Student: The surface our minibinder covers is a patch of strands and neighbouring loops on a DUF306 domain-containing protein from Neoroseomonas.

Target sequence: MPLSRRSAMLACLALTAAPAAFAQAPSNLSGHWRTDAIGAARLPATPHPDITFGAEGRAYGSSGCSRFMGGFTLDGAALRFDPIAGTRMACEPPAMEVEQRFLDALAAVRGWRLEGPALLLTDGTGATVLRLLRAEAG

Starting binder: MRRRRRFSPYLDDEFIRFLVEAARRRGLPQERIVYKEARDDAELERARRLAEEHGGQPIELYGPRTPPIIIFYRGDRPDLREVVDEVFDRLRR

In silico complex, binder last:
Amino acid sequence: MPLSRRSAMLACLALTAAPAAFAQAPSNLSGHWRTDAIGAARLPATPHPDITFGAEGRAYGSSGCSRFMGGFTLDGAALRFDPIAGTRMACEPPAMEVEQRFLDALAAVRGWRLEGPALLLTDGTGATVLRLLRAEAG
Amino acid sequence: MRRRRRFSPYLDDEFIRFLVEAARRRGLPQERIVYKEARDDAELERARRLAEEHGGQPIELYGPRTPPIIIFYRGDRPDLREVVDEVFDRLRR
Repeated sequence: MPLSRRSAMLACLALTAAPAAFAQAPSNLSGHWRTDAIGAARLPATPHPDITFGAEGRAYGSSGCSRFMGGFTLDGAALRFDPIAGTRMACEPPAMEVEQRFLDALAAVRGWRLEGPALLLTDGTGATVLRLLRAEAG
Repeated sequence: MRRRRRFSPYLDDEFIRFLVEAARRRGLPQERIVYKEARDDAELERARRLAEEHGGQPIELYGPRTPPIIIFYRGDRPDLREVVDEVFDRLRR
């Protein structure tokens, strides 16, 4: 029983584990989105928070009068944001209220789907917590 | 080692470099930009009062592994909002 044949077969082991990969957002999710509604509530004329789903599982945008960035994980229709980093600044109502509602909604996101031109981000019960429309890049 | 740059986006050399570059493009001397890490609530409150004395709105940074950080401008300029916004735009790369 030559050991060299069995050793050679073991030397071809290249599949240790699929990385729990940084999700690459599919093309219909990736890119820049502007918030149209938070929960059932319409937004005032301004501000409209926005999200960009970027490369390597990174999301970023504006929550109102502040900026944010952080990671997200994606598995099919499941979507979850990691705890985010950002700025905090005092600004006038209603922008501060919109900001807080947006950040609370973002933390509750557990899924996503498209409905016509709209992106719907949903919580663990399937209720829509954010409704967004594509934003022009420039 | 205190030089672990990947634990906080705000302690990365890129954040500081982008901040200085964005300020320079707007004609803001970098020596007037105050960037303070607050180790506790007392330091944070003192930094907020110092920012108010200069007439600016402080910008506070937060994150999962970030101590509180306050940024403000020493001078008659109102705040650094546009500067910090540019830094965030650049960090998304």

How do they fit together?

Tutor: The binder's second strand forms backbone hydrogen bonds with target Gly86 and Arg88, while its third helix lies across target Tyr60, Arg67 and Met69. All structures and binding changes here are computed, not measured. Each variant makes substitutions in the incumbent, the best binder so far, and is compared with it.

Student: Binder Phe7 has no stable target contact, and Arg92 rests on target Tyr60, near target Arg67. Does F7R+R92V improve binding?

Tutor: Yes, predicted binding goes up, and this becomes the incumbent. Binder Arg7 also lacks a stable contact, Val92 meets target Tyr60 and Met69, and binder Pro64 gains target Pro83. Removing a positive charge beside the target's arginine plausibly helps, but neither substitution is tested alone.

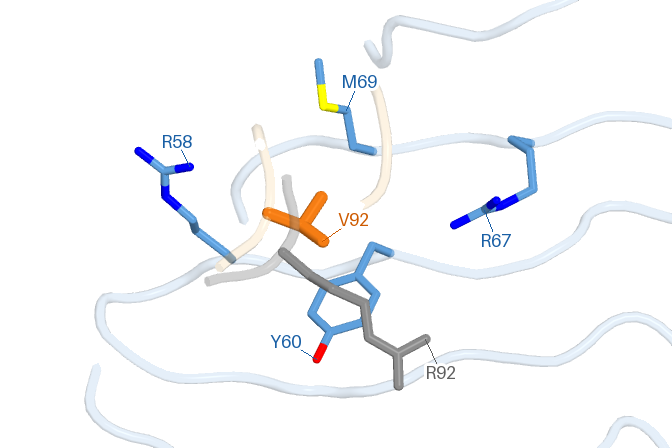
R92V beside target Arg58, Tyr60, Arg67 and Met69, with the old side chain gray, the new one orange and target residues blue. Throughout, dashed lines are the polar contacts of just the one model drawn; the description keeps to bonds found in a majority of the models.

Student: Binder Arg81 leans on target Met89. Summarise what R81I does to binding.

Tutor: Essentially unaltered binding is predicted, so the incumbent stays. Isoleucine touches the same methionine, suggesting that a hydrocarbon surface from either residue suffices.

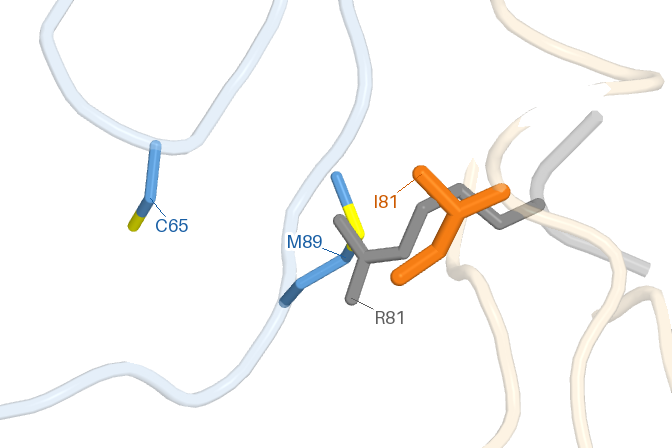
R81I with target Cys65 and Met89.

Student: Binder Asp89 forms a salt bridge with target Arg67. Could D89F weaken the interaction?

Tutor: Yes, it is predicted to. The ring lies against target Tyr60 and Arg67, but that packing apparently cannot replace a negative charge near the arginine.

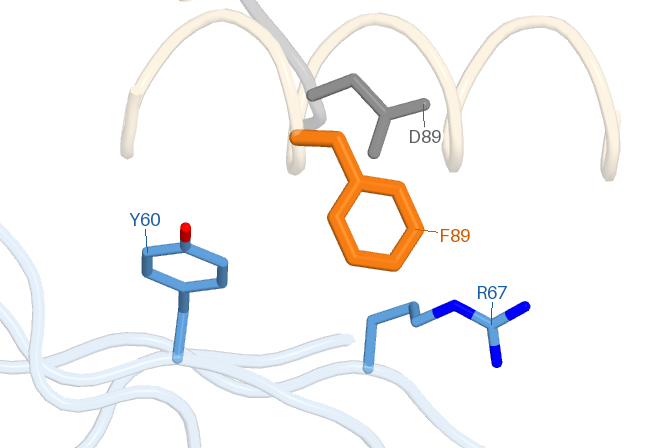
D89F with target Tyr60 and Arg67.

Student: Binder Asp85 only grazes target Arg67 and Met89. Does D85E bind better?

Tutor: No, it is modelled to bind worse. Glutamate packs against target Arg67 and forms a salt bridge with it. That looks favorable, so the contacts don't explain the loss.

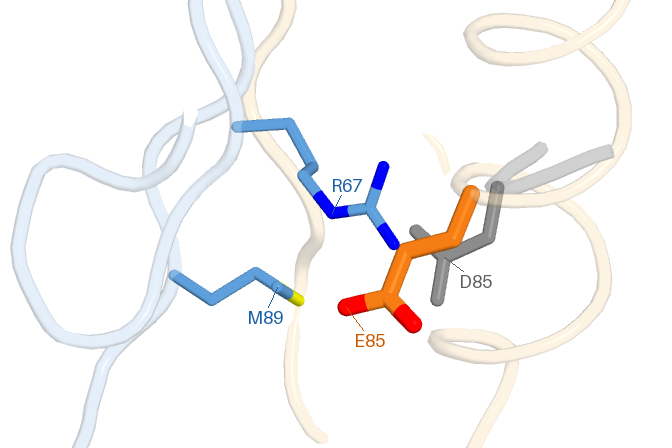
D85E with target Arg67 and Met89.

Student: Binder Glu60 shares a backbone hydrogen bond with target Arg88. What is the consequence of E60L?

Tutor: Much the same predicted binding, and it isn't kept. Leucine preserves the bond and adds packing against that arginine. This position probably contributes mainly through its backbone.

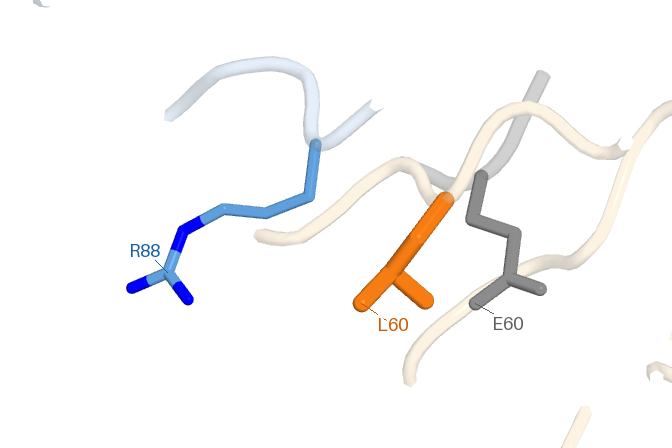
E60L with target Arg88.

Student: Binder Gly63 brushes target Ile84 and Ala85, and binder Asp89 has its salt bridge. Could G63D+D89R weaken binding?

Tutor: Yes, weaker binding is expected. Binder Asp63 contacts target Ala85, which binder Pro64 loses, and the new arginine rests on target Tyr60 with no bridge. A positive charge near target Arg67 may be the cost, though this pair alone can't establish that.

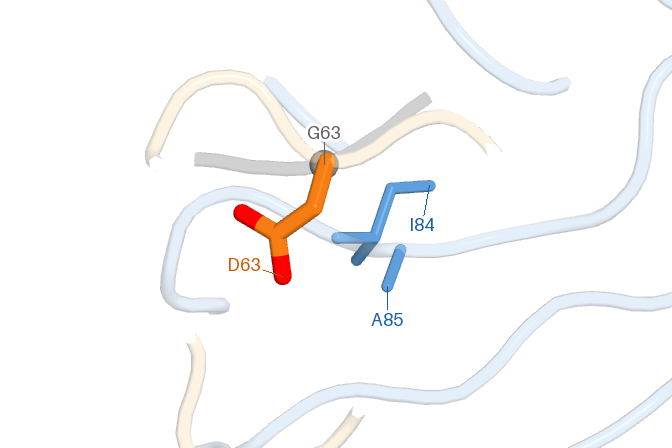
G63D with target Ile84 and Ala85.

Student: Binder Ile59 sits against target Thr87 and Met89. Does I59P+D89E, which also alters the bridge to target Arg67, improve binding?

Tutor: No, predicted binding is far worse, and the binder can't be placed reliably. Proline lacks a backbone amide hydrogen and often disrupts strands, making it a suspect, but its effect isn't isolated.

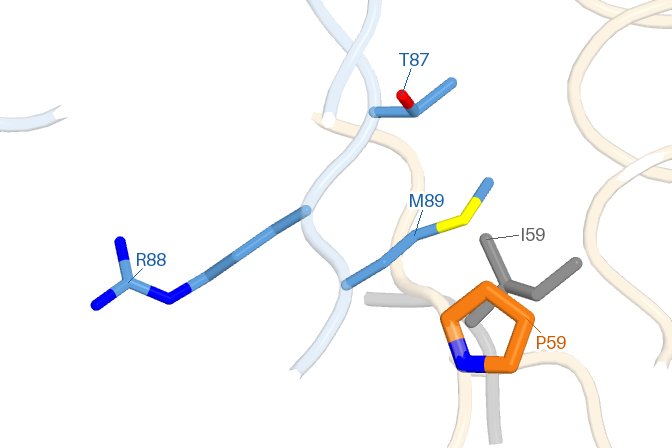
I59P with target Thr87, Arg88 and Met89.

Student: Binder Phe88 nestles among target Arg67, Met69, Gly86 and Thr87. Sum up F88L.

Tutor: Reduced binding is predicted. Leucine retains target Arg67 and Met69 but loses the other two, while binder Pro9 picks up target Met69. The smaller side chain probably underfills the site.

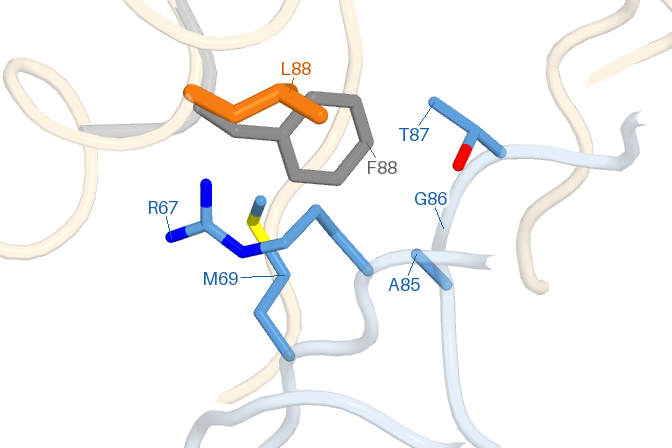
F88L with target Arg67, Met69, Ala85, Gly86 and Thr87.

Student: Could F88Y, at that same site, weaken the interaction?

Tutor: Yes, the computed loss is large, with no trustworthy arrangement of the complex. Tyrosine adds only a hydroxyl, so the site may lack room or a hydrogen-bond partner for it.

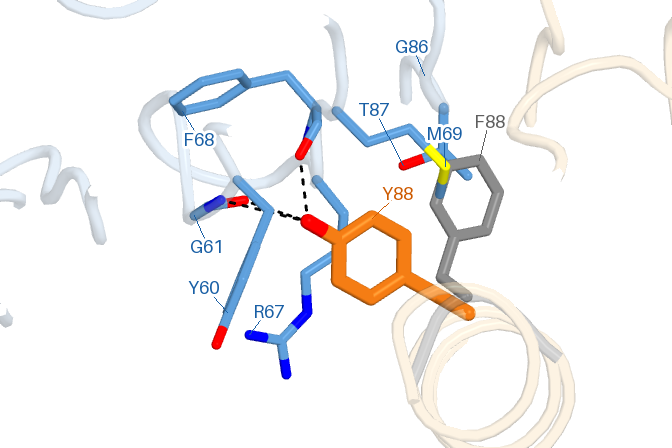
F88Y with target residues including Arg67, Phe68, Met69, Gly86 and Thr87.

Student: Does replacing that packed ring through F88P improve binding?

Tutor: No, it is predicted to bind far worse, and no dependable pose emerges. Proline removes the aromatic surface and probably distorts the helix too.

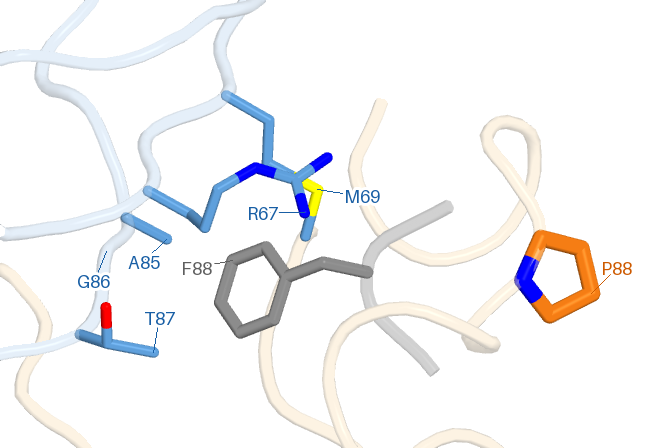
F88P laid onto the earlier design's pose, with target Arg67, Met69, Ala85, Gly86 and Thr87.

Student: Binder Leu61 touches target Thr87. What does L61E mean for binding?

Tutor: Greatly reduced binding is predicted, with the binder's placement uncertain. A likely reason is the cost of burying a charge where a nonpolar side chain packs.

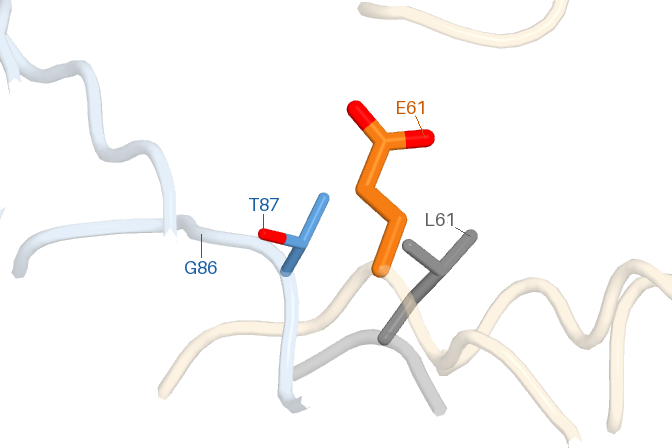
L61E with target Gly86 and Thr87.

Student: Return to binder Gly63, skimming target Ile84 and Ala85, and binder Asp89, paired with target Arg67. Could G63D+D89E weaken binding?

Tutor: Unlikely; predicted binding stays similar, and the incumbent remains. Binder Asp63 again takes over Pro64's contact with target Ala85, while binder Glu89 has no lasting partner. This differs from G63D+D89R only at position 89, so an acid seems to suit it better than arginine, even without a steady bridge. It also strengthens the case against proline in I59P+D89E.

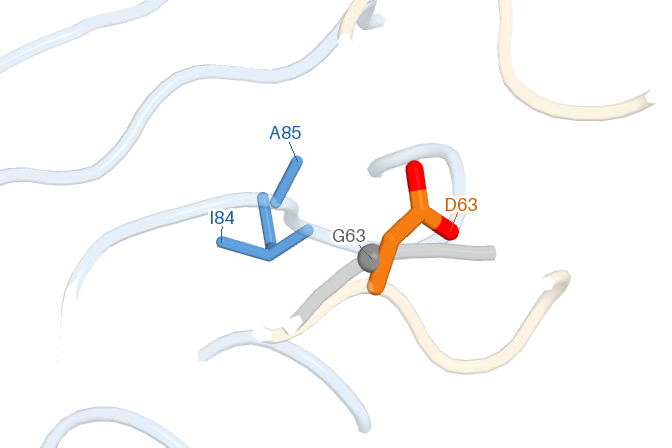
G63D with target Ile84 and Ala85.

Student: Binder Tyr62 pairs its backbone with target Gly86 and lies against target Arg88. Does Y62N bind better?

Tutor: No, modelled binding falls sharply, leaving no reliable pose. Asparagine lacks the broad ring and is less suited to strands, so both packing and backbone pairing may suffer.

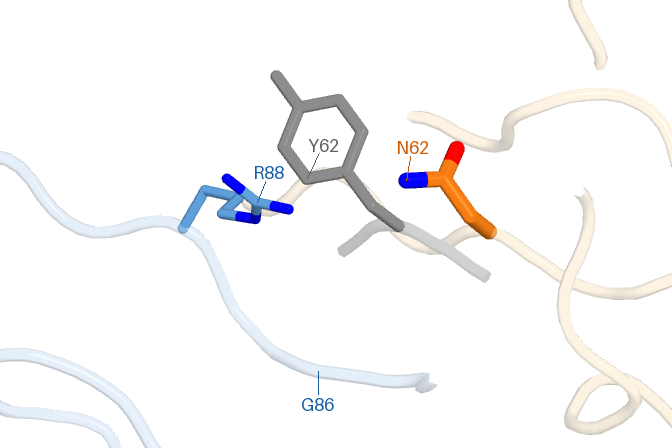
Y62N with target Gly86 and Arg88.

Student: Summarise G63W, at the glycine that lightly touches target Ile84 and Ala85.

Tutor: Enhanced binding is predicted, making this the incumbent. Tryptophan covers target Met69 and Ala85. Binder Pro64 gains target Ile84, binder Val84 gains target Met89, and binder Arg81 hydrogen-bonds to the backbone of target Ala90. Binder Ile59 and Leu91 lose target Thr87 and Met69, respectively. The large ring probably buries nonpolar surface that glycine leaves open and aspartate covers poorly.

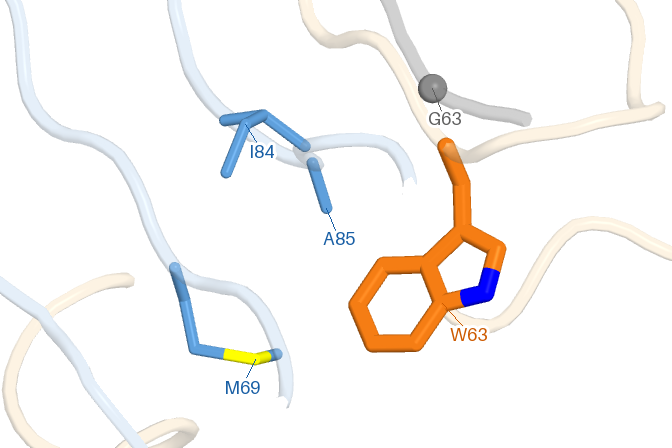
G63W with target Met69, Ile84 and Ala85.

Student: Binder Leu11 makes no consistent target contact. Could L11F weaken the interaction?

Tutor: Yes, that is the prediction. Phenylalanine reaches target Ala85, and binder Tyr10, Ile59 and Leu91 gain packing. However, binder Tyr10 loses a hydrogen bond to the backbone of target Gly86, and binder Pro64 and Val84 lose their recent gains. Accommodating the ring may disturb more than it adds.

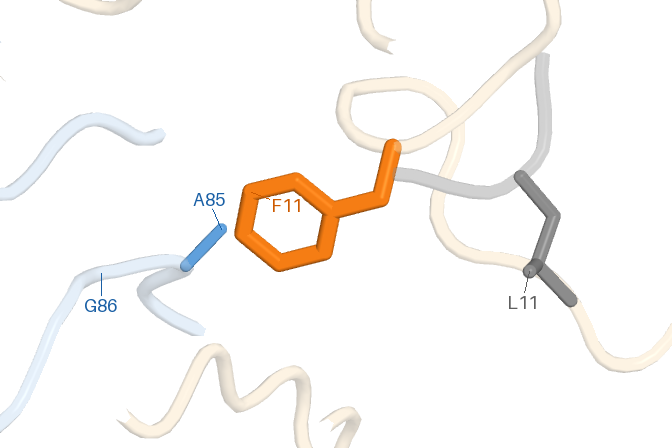
L11F with target Ala85 and Gly86, the old binder laid onto the new pose.

Student: Binder Leu91 also has no steady partner on the target now. Does L91F improve binding?

Tutor: Yes, computed binding rises, and this becomes the incumbent. The contacts don't explain why. Binder Phe91 has no steady partner either, and binder Arg93 approaches the like charge of target Arg67. Binder Tyr10 and Arg81 lose hydrogen bonds to the backbones of target Gly86 and Cys65, and binder Val84 loses target Met89.

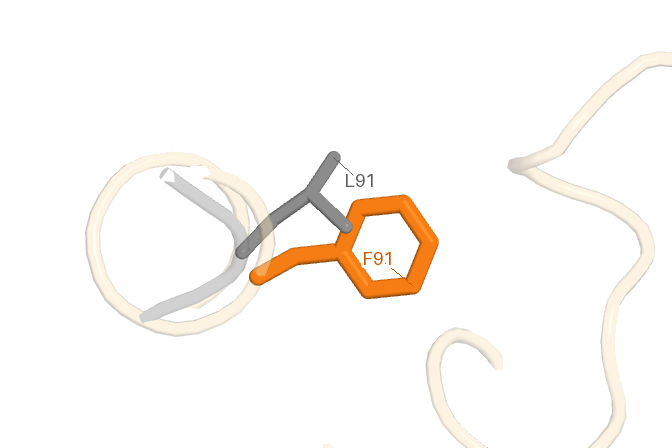
L91F, with no target residue close enough to draw.

Student: Binder Ile59 now rests on target Met89. What follows from I59L?

Tutor: Greatly reduced predicted binding. Leucine touches target Thr87 and Met89, but binder Pro64, Arg81 and Phe88 lose their respective contacts with target Ile84, Ala90 and Ala85. Isoleucine branches close to the backbone, which favors strands and may keep this one aligned.

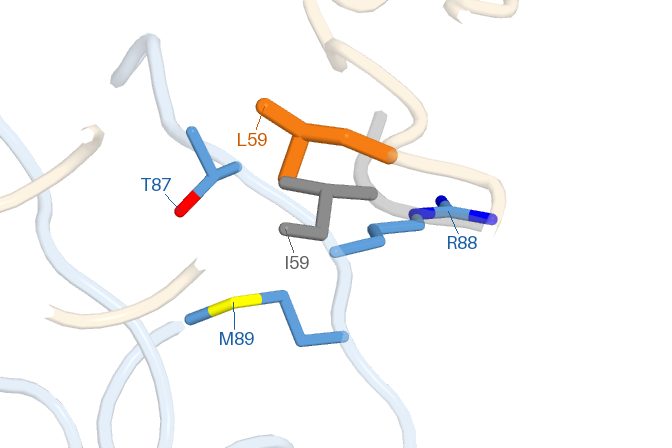
I59L with target Thr87, Arg88 and Met89.

Student: Binder Leu11 lacks a stable contact, and binder Gln57 just reaches target Ala90. Could L11F+Q57V weaken binding?

Tutor: Yes, a large loss is predicted, and the binder shifts. Its Phe11 meets target Ala85 and Gly86, while its Val57 has no lasting contact. Binder Tyr10 and Ile59 gain packing, but Leu61, Trp63 and Pro64 lose target Thr87, Met69 and Ile84, respectively. The new ring may displace useful contacts, though the valine could contribute.

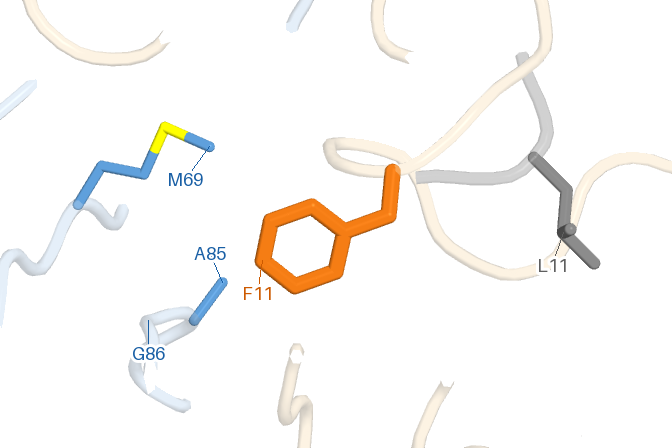
L11F with target Met69, Ala85 and Gly86, the old binder laid onto the new pose.

Student: Which design comes out best overall?

Tutor: The one carrying F7R+G63W+L91F+R92V. It is predicted to bind far better than the starting design, with a confidently modelled interface.

Final binder: MRRRRRRSPYLDDEFIRFLVEAARRRGLPQERIVYKEARDDAELERARRLAEEHGGQPIELYWPRTPPIIIFYRGDRPDLREVVDEVFDRFVR

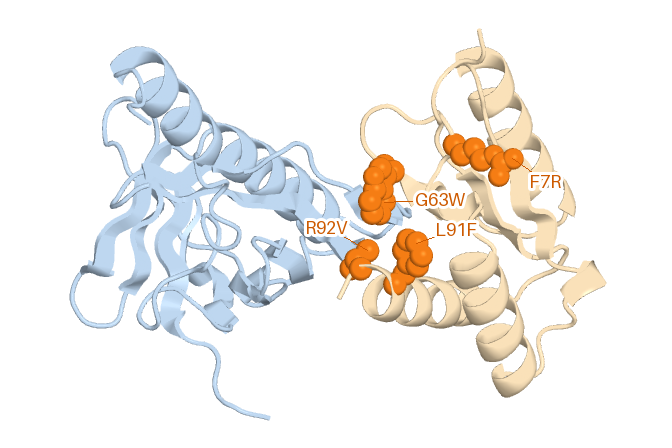
The whole final complex, target pale blue and binder pale orange, with side chains that differ from the start as orange spheres.

Student: So what does this target want from a binder?

Tutor: The predictions favor a strand paired with the backbone of target Gly86 and Arg88. On the binder, that strand carries branched Ile59, nonpolar Leu61 and aromatic Tyr62, followed by a large Trp63 over target Met69 and Ala85. Binder positions 60 and 81 each tolerate the hydrophobic replacement tried.

On the binder's helix, they favor Phe88 over leucine, tyrosine or proline, Asp85 over glutamate, and an acid at 89 near target Arg67. Binder Phe91 helps for unclear reasons, while Val92 and Arg7 are supported only as a pair.

They argue against proline in the binder's contacting strand or helix, an acid at 61, leucine at 59 and phenylalanine at 11. Extra contacts alone don't ensure better predicted binding, especially when existing ones are lost.